The target is a head-tail adaptor protein from Sphingobium. Its binding site combines a flexible-looking stretch near the N-terminus with neighbouring strands, where an exposed tryptophan lies among several arginines.

Target sequence: MKSVVALRLNRRVTILRRAEARDPTYNTVQVEWVPLGSVWAEVRDLLPSRAERVAEAVDLAQRPSRVRMRYRTDVDTTKRLSWDGRTFLIVSGPAELGNREGIELVAEELSTVGQEP

Starting binder, a 94-residue minibinder: DEDEEEEEAFYDLMDAAFDYVMENLSDEEVDLDEAEEVFRKASPDLGGNEPFWKAFLVFPTLYKEYYKEGLSDDEISRKTFNEAFEAFEELEDQ

The predicted pose of the binder on its target:
């Protein structure tokens, strides 16, 4: 069988790691999020179905995305993801798919301005 | 399984192709000899086969053409991936 599931890994996603730098002017720690690398991944926005909206009636302002990629061990909730010019916080995972064939993550978009209503 | 091995090789080649393009993004054209060596290292069986690696040149070639047209990175990546996958499927079906 052709790799129908894997054929959905057609989006290039950047994995970000936290990096710290000291600000010599204020002697404070500055945090940067720098590329660890990029991978081909499946990105599926988890839009609630009508039944899910009725049953859960919860936090629809947060729109999680399900992200799948080939197996690796260096991606976890300490990392962030970026695609389409947007940055995402990893809120769940990694969950192993198959026998070390891939991983699944859940990501939620992070507002870079943070303070807007 | 042979399908799983082909899938793994395809993604190894697609990773190599993307990395090659990004490393050489400022170059005006694809260096075919260099690209072949990259693909051969990424997948010795498929990347060293002349018909296959020539078909895989579709990715870095198309990516650079779309980049010159000013498409967004996401549009370029998605379009080029889909076209490279279609080319791979056509060779696989032969």
């Amino acid at each position: 069988m052709k790799s129908v599931v894997a054929l959905r890994l057609n989006r290039r996603v950047t994995i970000l790691r936290r990096a710290e730098a000291r600000d010599p002017t204020y002697n404070t720690v500055q945090v940067e999020w720098v590329p660890l690398g990029s991978v081909w991944a499946e990105v599926r926005d988890l839009l609630p179905s009508r039944a899910e909206r009725v049953a859960e009636a919860v936090d629809l302002a947060q729109r999680p995305s399900r992200v799948r990629m080939r197996y690796r061990t260096d991606v976890d909730t300490t990392k962030r993801l970026s695609w389409d010019g947007r940055t995402f916080l990893i809120v769940s995972g990694p969950a192993e798919l198959g026998n070390r064939e891939g991983i699944e993550l859940v990501a939620e978009e992070l507002s870079t301005v943070g303070q807007e209503p | 399984d042979e399908d799983e091995e082909e899938e793994e090789a395809f993604y190894d080649l697609m990773d190599a192709a993307f990395d090659y393009v990004m490393e050489n993004l400022s170059d005006e054209e694809v260096d075919l000899d260099e690209a072949e060596e990259v693909f051969r290292k990424a997948s010795p069986d498929l990347g060293g086969n002349e018909p296959f690696w020539k078909a895989f040149l579709v990715f870095p070639t198309l990516y650079k053409e779309y980049y010159k047209e000013g498409l967004s990175d996401d549009e370029i990546s998605r379009k080029t991936f889909n076209e490279a996958f279609e080319a791979f499927e056509e060779l696989e079906d032969q």

The structures and binding effects here all come from prediction, so treat them as plausible estimates and not as measurements.

The starting binder touches the target mainly through helices 1 and 4. Binder residues Y11, M14, F18, F59, S77 and F81 gather around the target's W40, while binder aspartates D12, D15, D19 and D74 pair with the target's arginines R70, R12 and R11. Each round makes one or more replacements in the best design so far and is judged against that design.

Round 1 makes D12E, and predicted affinity falls sharply. In helix 1 of the binder, D12 forms a salt bridge with the target's R70, whereas with glutamate the complex has no reliable predicted arrangement. The charge is the same and the side chain is only one methylene longer, so the likely lesson is that this pairing depends on reach as well as charge.

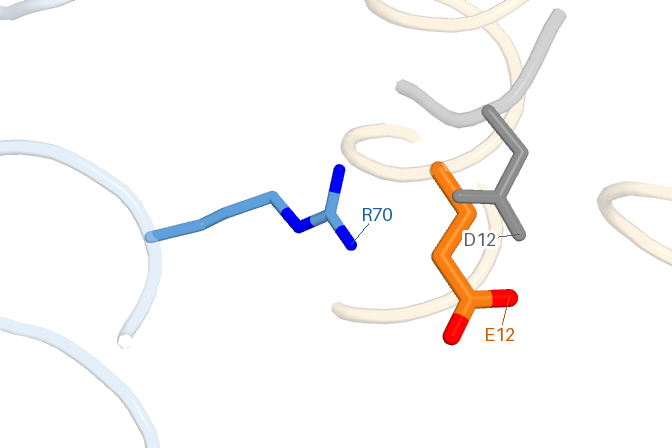
D12E beside the target's R70, with the old side chain in gray, the new one in orange and target residues in blue. These views use one predicted model apiece and draw its polar contacts as dashes; the description keeps to bonds found in a majority of the models.

Round 2 tries D27L, which is predicted to bind more weakly. Position 27 lies in a binder loop, and neither aspartate nor leucine keeps a steady contact with the target. Even so, the binder shifts on the site, and its E7 stops resting against the target's A6. The contacts at position 27 do not explain this, though an indirect effect through the loop is possible.

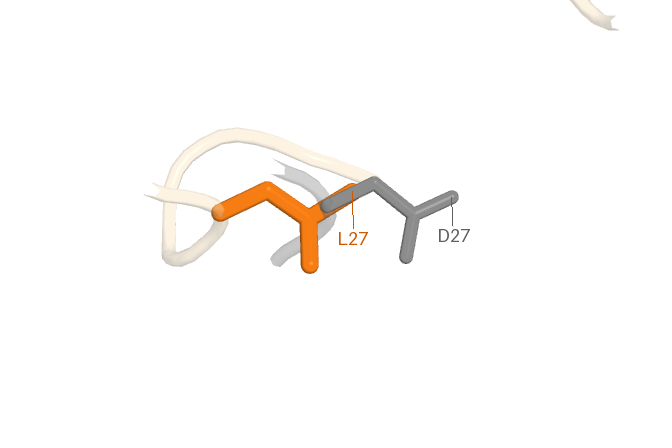
D27L, with no target residue near enough to be drawn.

Round 3 combines Y11W/D12W, and the pair is predicted to be very damaging. The binder's Y11 originally lies against the target's L9, W40 and R70, next to the D12 salt bridge. With adjacent tryptophans there, the model cannot place the binder with any certainty. Added bulk in an occupied space and the loss of a negative charge are both plausible causes, and this round cannot separate them.

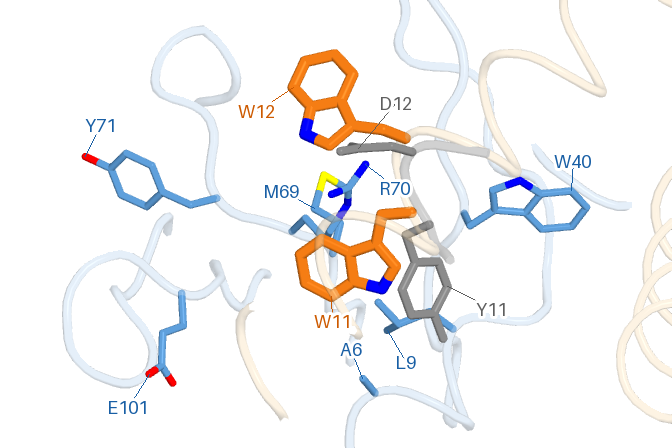
Y11W/D12W laid onto the earlier design's pose, with target residues including L9, W40 and R70.

In round 4, D74E is predicted to destabilize the complex severely. D74 sits in binder helix 4, where it makes a salt bridge with the target's R11 while touching the target's D84, which shares its negative charge. The glutamate version yields no dependable binding mode. A longer acid may struggle to reach the arginine without also pressing its charge toward D84.

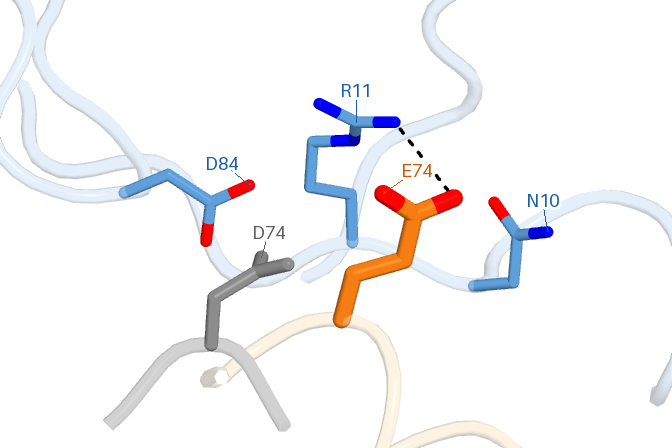
D74E with the target's N10, R11 and D84.

Round 5 brings F18N/S77A, a combination expected to hurt a great deal. F18, in binder helix 1, covers the target's R12 and W40, and S77 meets W40 from helix 4. After the change, the binder's placement becomes uncertain. Asparagine gives up a broad aromatic face and alanine gives up a hydroxyl, so both alter the surroundings of W40, and neither can be blamed individually yet.

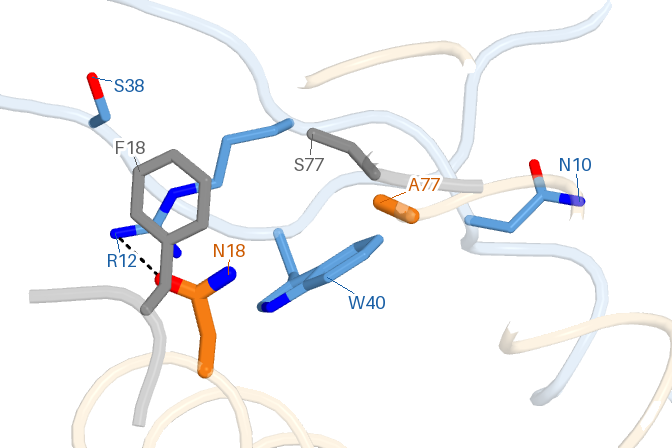
F18N/S77A with the target's N10, R12, S38 and W40.

Round 6 tests D15Y, which is predicted to bind far more weakly. The binder's D15 reaches from helix 1 to both R12 and R70 of the target, and the tyrosine variant leaves no trustworthy model of the complex. A compact carboxylate suits a spot between positive side chains. Tyrosine can stack on arginine, but here it probably fails to make up for the missing charge and may crowd the site.

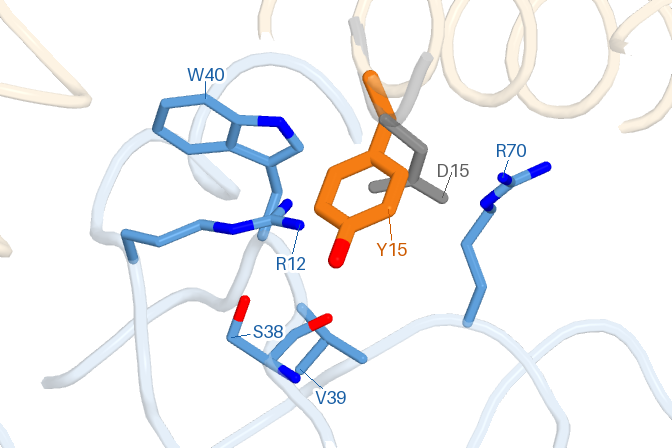
D15Y laid onto the earlier design's pose, with target residues including R12, W40 and R70.

With E7M/S77A in round 7, predicted affinity drops steeply. E7, early in binder helix 1, hydrogen-bonds to the target's S3 and leans on A6, while S77 contacts W40. The variant does not settle into a credible pose. Methionine cannot reproduce glutamate's hydrogen bonding, but with S77A also present, its share of the loss is unknown.

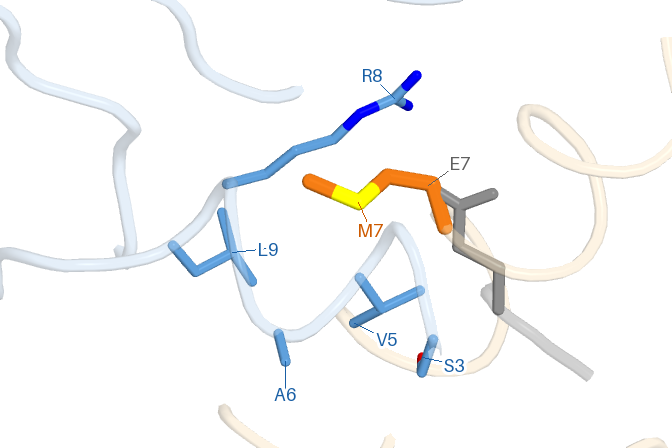
E7M with the target's S3, V5, A6, R8 and L9.

Round 8 makes F18Q alone, and it is predicted to be highly damaging. Where the binder's phenylalanine lay against the target's R12 and W40, glutamine gives no well-defined complex. This shows that losing F18 can be enough for a large predicted loss, without S77A. A flat, nonpolar ring suits both an indole and the side of an arginine, which would explain why neither amide has substituted for it.

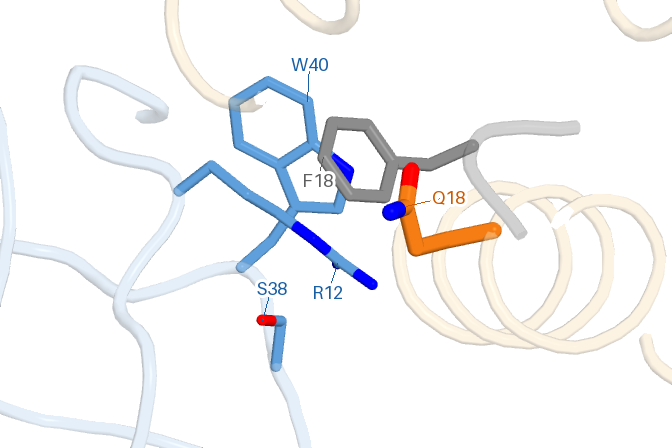
F18Q with the target's R12, S38 and W40.

Round 9 tries Y11G, which is expected to hurt badly. Glycine removes the whole binder side chain that sat against the target's L9, W40 and R70, and no convincing docked arrangement remains. It also tends to loosen a helix. Together with round 3, this suggests that tyrosine fits the space well, although that earlier round changed D12 too. The starting binder is still the best design so far.

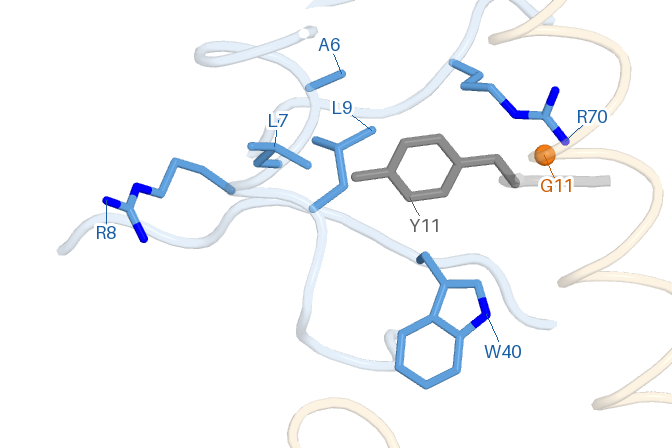
Y11G laid onto the earlier design's pose, with target residues including L9, W40 and R70.

Round 10 combines E4K/F81A, and the result is predicted to bind more tightly. In binder helix 1, E4 sat near the target's E101, acid beside acid. Lysine removes that mismatch, though it only grazes the target's N99 and R100. In helix 4, F81 touched the target's L9, N10 and W40, and alanine keeps N10 and W40.

Elsewhere, the binder's F85 now meets L9 and N10 and its E6 meets V4, while its D19 loses the salt bridge to R12. Relief of repulsion could be responsible, as could a smaller residue making room for F85, but neither replacement is tested alone. Both are carried forward in the new best design so far.

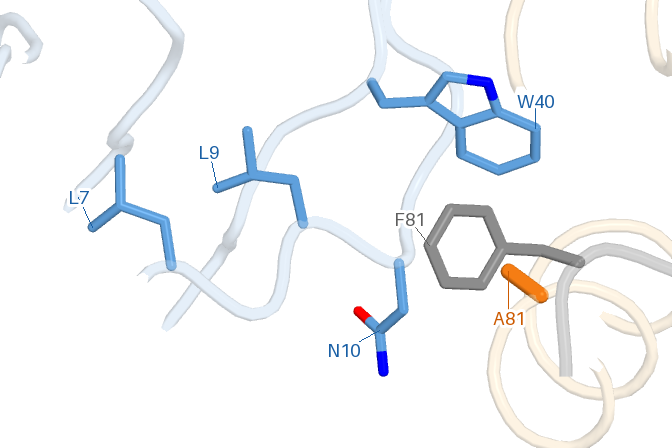
F81A with the target's L7, L9, N10 and W40.

Round 11 makes S77A by itself, and predicted affinity falls. The binder's serine touched the target's W40, and alanine touches both W40 and R12, but the pose moves. The binder's E6 leaves V4, its E7 trades contacts with V5 and A6 for L7 and R8, and its E8 pairs with R8. New contacts evidently need not mean a better fit. Serine may help set the binder's position, and S77A may have contributed in rounds 5 and 7, although those used the starting binder.

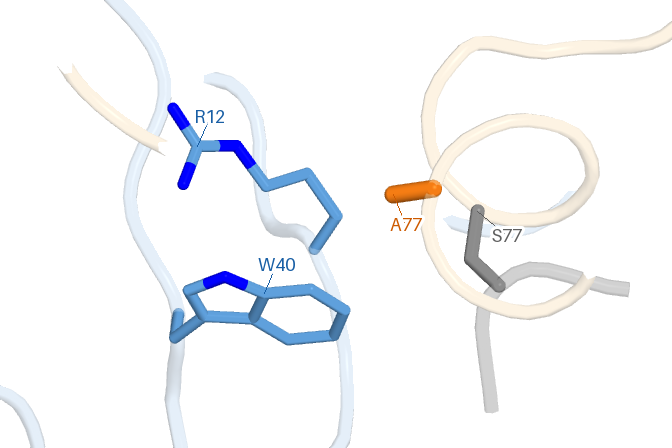
S77A with the target's R12 and W40.

In round 12, D12N is predicted to destabilize the complex. The binder's salt bridge to the target's R70 becomes a neutral hydrogen bond, and binder residues E7 and Y11 lose hydrogen bonds to the target backbone at L7 and L9. Asparagine keeps aspartate's size without its charge, whereas glutamate kept the charge without the size. The simplest reading is that position 12 needs both.

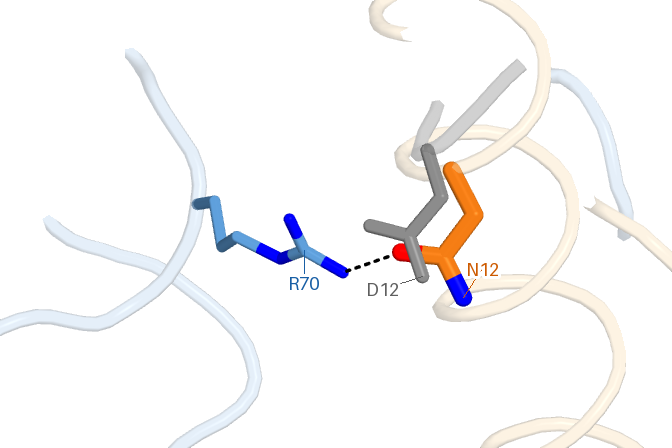
D12N with the target's R70.

Round 13 pairs E8Q/D74Q, which is predicted to be strongly damaging. The binder's E8, in helix 1, had a backbone hydrogen bond with the target's R70, and D74 had its salt bridge with R11. With both acids turned into amides, the prediction offers no clear pose. Removing negative charge opposite an arginine-rich surface is a plausible cause, and any relief near the target's D84 does not rescue the pair.

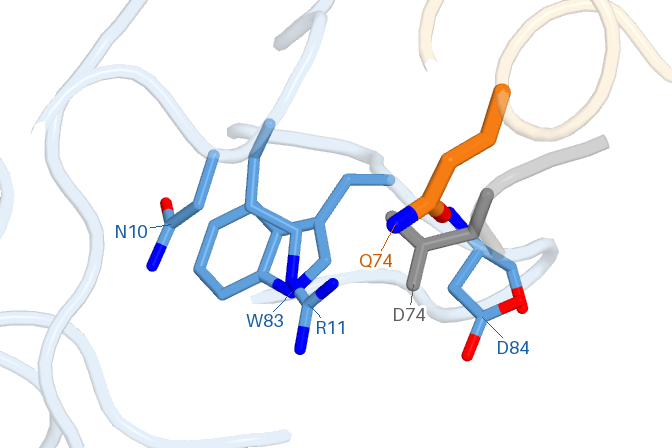
D74Q with the target's N10, R11, W83 and D84.

Round 14 tests E7W, and predicted affinity rises. In the best design so far, the binder's E7 rests on the target's V5 and A6 and hydrogen-bonds to the backbone of A6 and L7. Tryptophan gives up those bonds and lies against V4 and A6. The binder's E8 gains a salt bridge with R70 and its F85 reaches L7, while E6 loses V4, and F10 and Y11 lose V5.

A broad ring probably suits these small nonpolar target residues, and the nearby rearrangement may add to the benefit. Greasiness alone may not suffice, given round 7, though the methionine there came with S77A. E7W joins E4K/F81A in the best design so far.

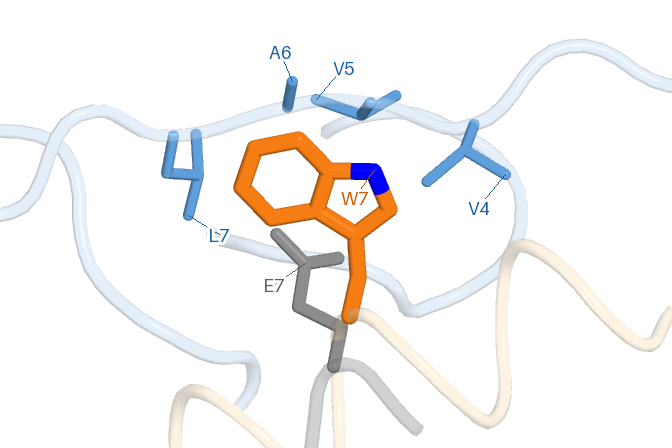
E7W with the target's V4, V5, A6 and L7.

Round 15 makes E8S/L46I, and the variant is predicted to bind much more weakly. The binder's E8 now has a salt bridge with the target's R70, while L46, in a binder loop, has no lasting target contact. No reliable complex emerges after the change. Losing the acid is the more obvious suspect, but round 2 cautions against dismissing a loop replacement.

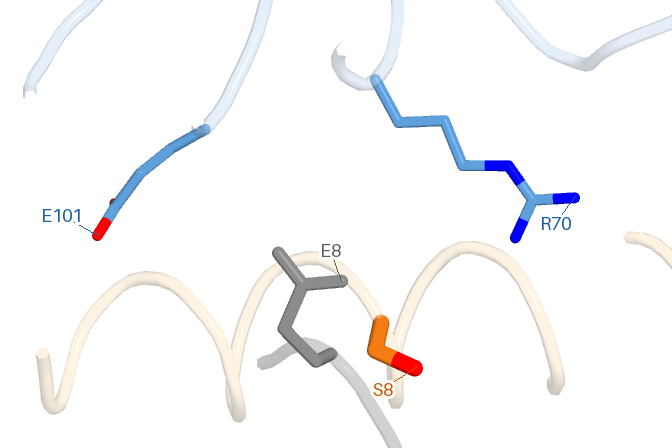
E8S with the target's R70 and E101.

In round 16, D3L is predicted to be tolerated, with essentially no change in binding. At the start of binder helix 1, aspartate only brushes the target's V4, and leucine settles against it, while the binder's F85 loses contact with L7. The gain and loss may cancel, or this edge position may matter little. The replacement is not kept.

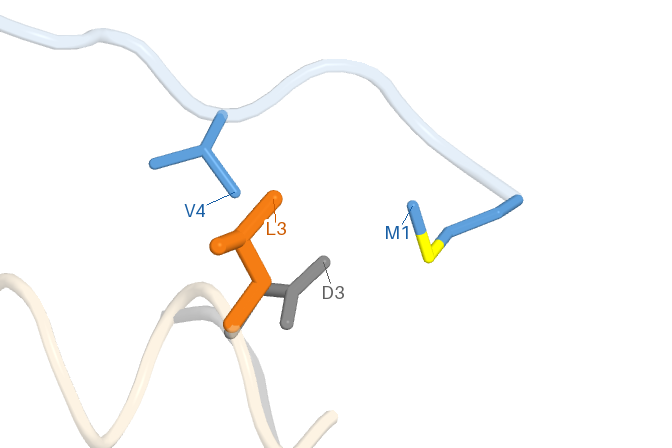
D3L with the target's M1 and V4.

Round 17 combines W7M/D74Q, which is expected to hurt greatly. The binder's W7 lay on the target's V4 and A6, whereas methionine touches E101. Q74 still contacts the target's D84 but lacks aspartate's salt bridge with R11. The binder shifts, its Y11 loses a hydrogen bond to the backbone of L7, and its F85 also leaves L7. The loss fits earlier results at both positions, but it cannot be divided between them.

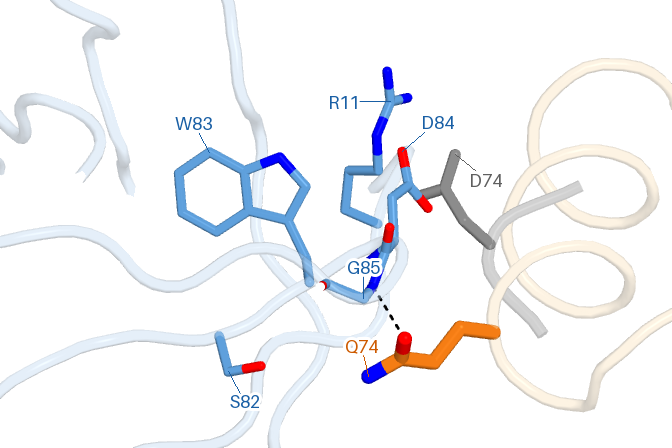
D74Q with target residues including R11, W83 and D84.

The best design overall is the one from round 14, carrying E4K/E7W/F81A. It has a confidently modelled interface and is predicted to bind more tightly than the starting binder.

Final sequence: DEDKEEWEAFYDLMDAAFDYVMENLSDEEVDLDEAEEVFRKASPDLGGNEPFWKAFLVFPTLYKEYYKEGLSDDEISRKTANEAFEAFEELEDQ

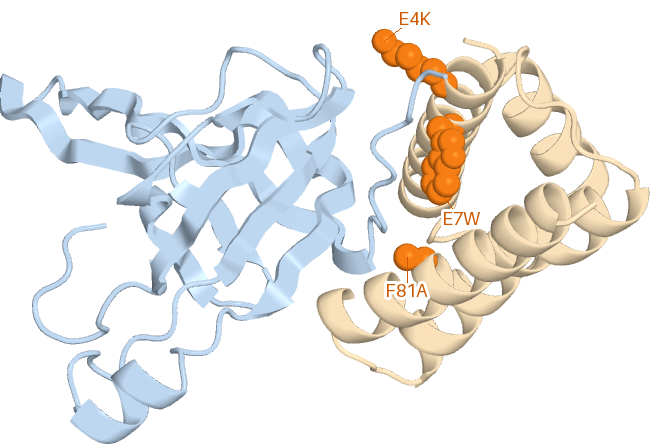
The whole final complex, with the target in pale blue, the binder in pale orange and the side chains that differ from the start as orange spheres.

For this target, the predictions favor a close-fitting cover over W40, ringed by acids that meet its arginines. On the binder, that means aromatic Y11 against the target's L9 and R70, aromatic F18 against R12 and W40, and serine at 77. M14 and F59 also touch W40 but are untested. Aspartate is favored at 12 for R70, at 15 for R12 and R70, and at 74 for R11. Glutamate at 8 also pairs with R70, though it is never replaced alone.

Toward the target's N-terminus, the predictions favor tryptophan at binder position 7, over V4 and A6. Lysine at 4, near the target's E101, and alanine at 81 are supported only as a pair. In the final model, the binder's F85 lies along L7, R8 and L9, and its E89 pairs with R8. The things to avoid are lengthening or neutralizing the key aspartates, stripping the rings from positions 11 and 18, and assuming that a loop residue is free to change because it does not touch the target.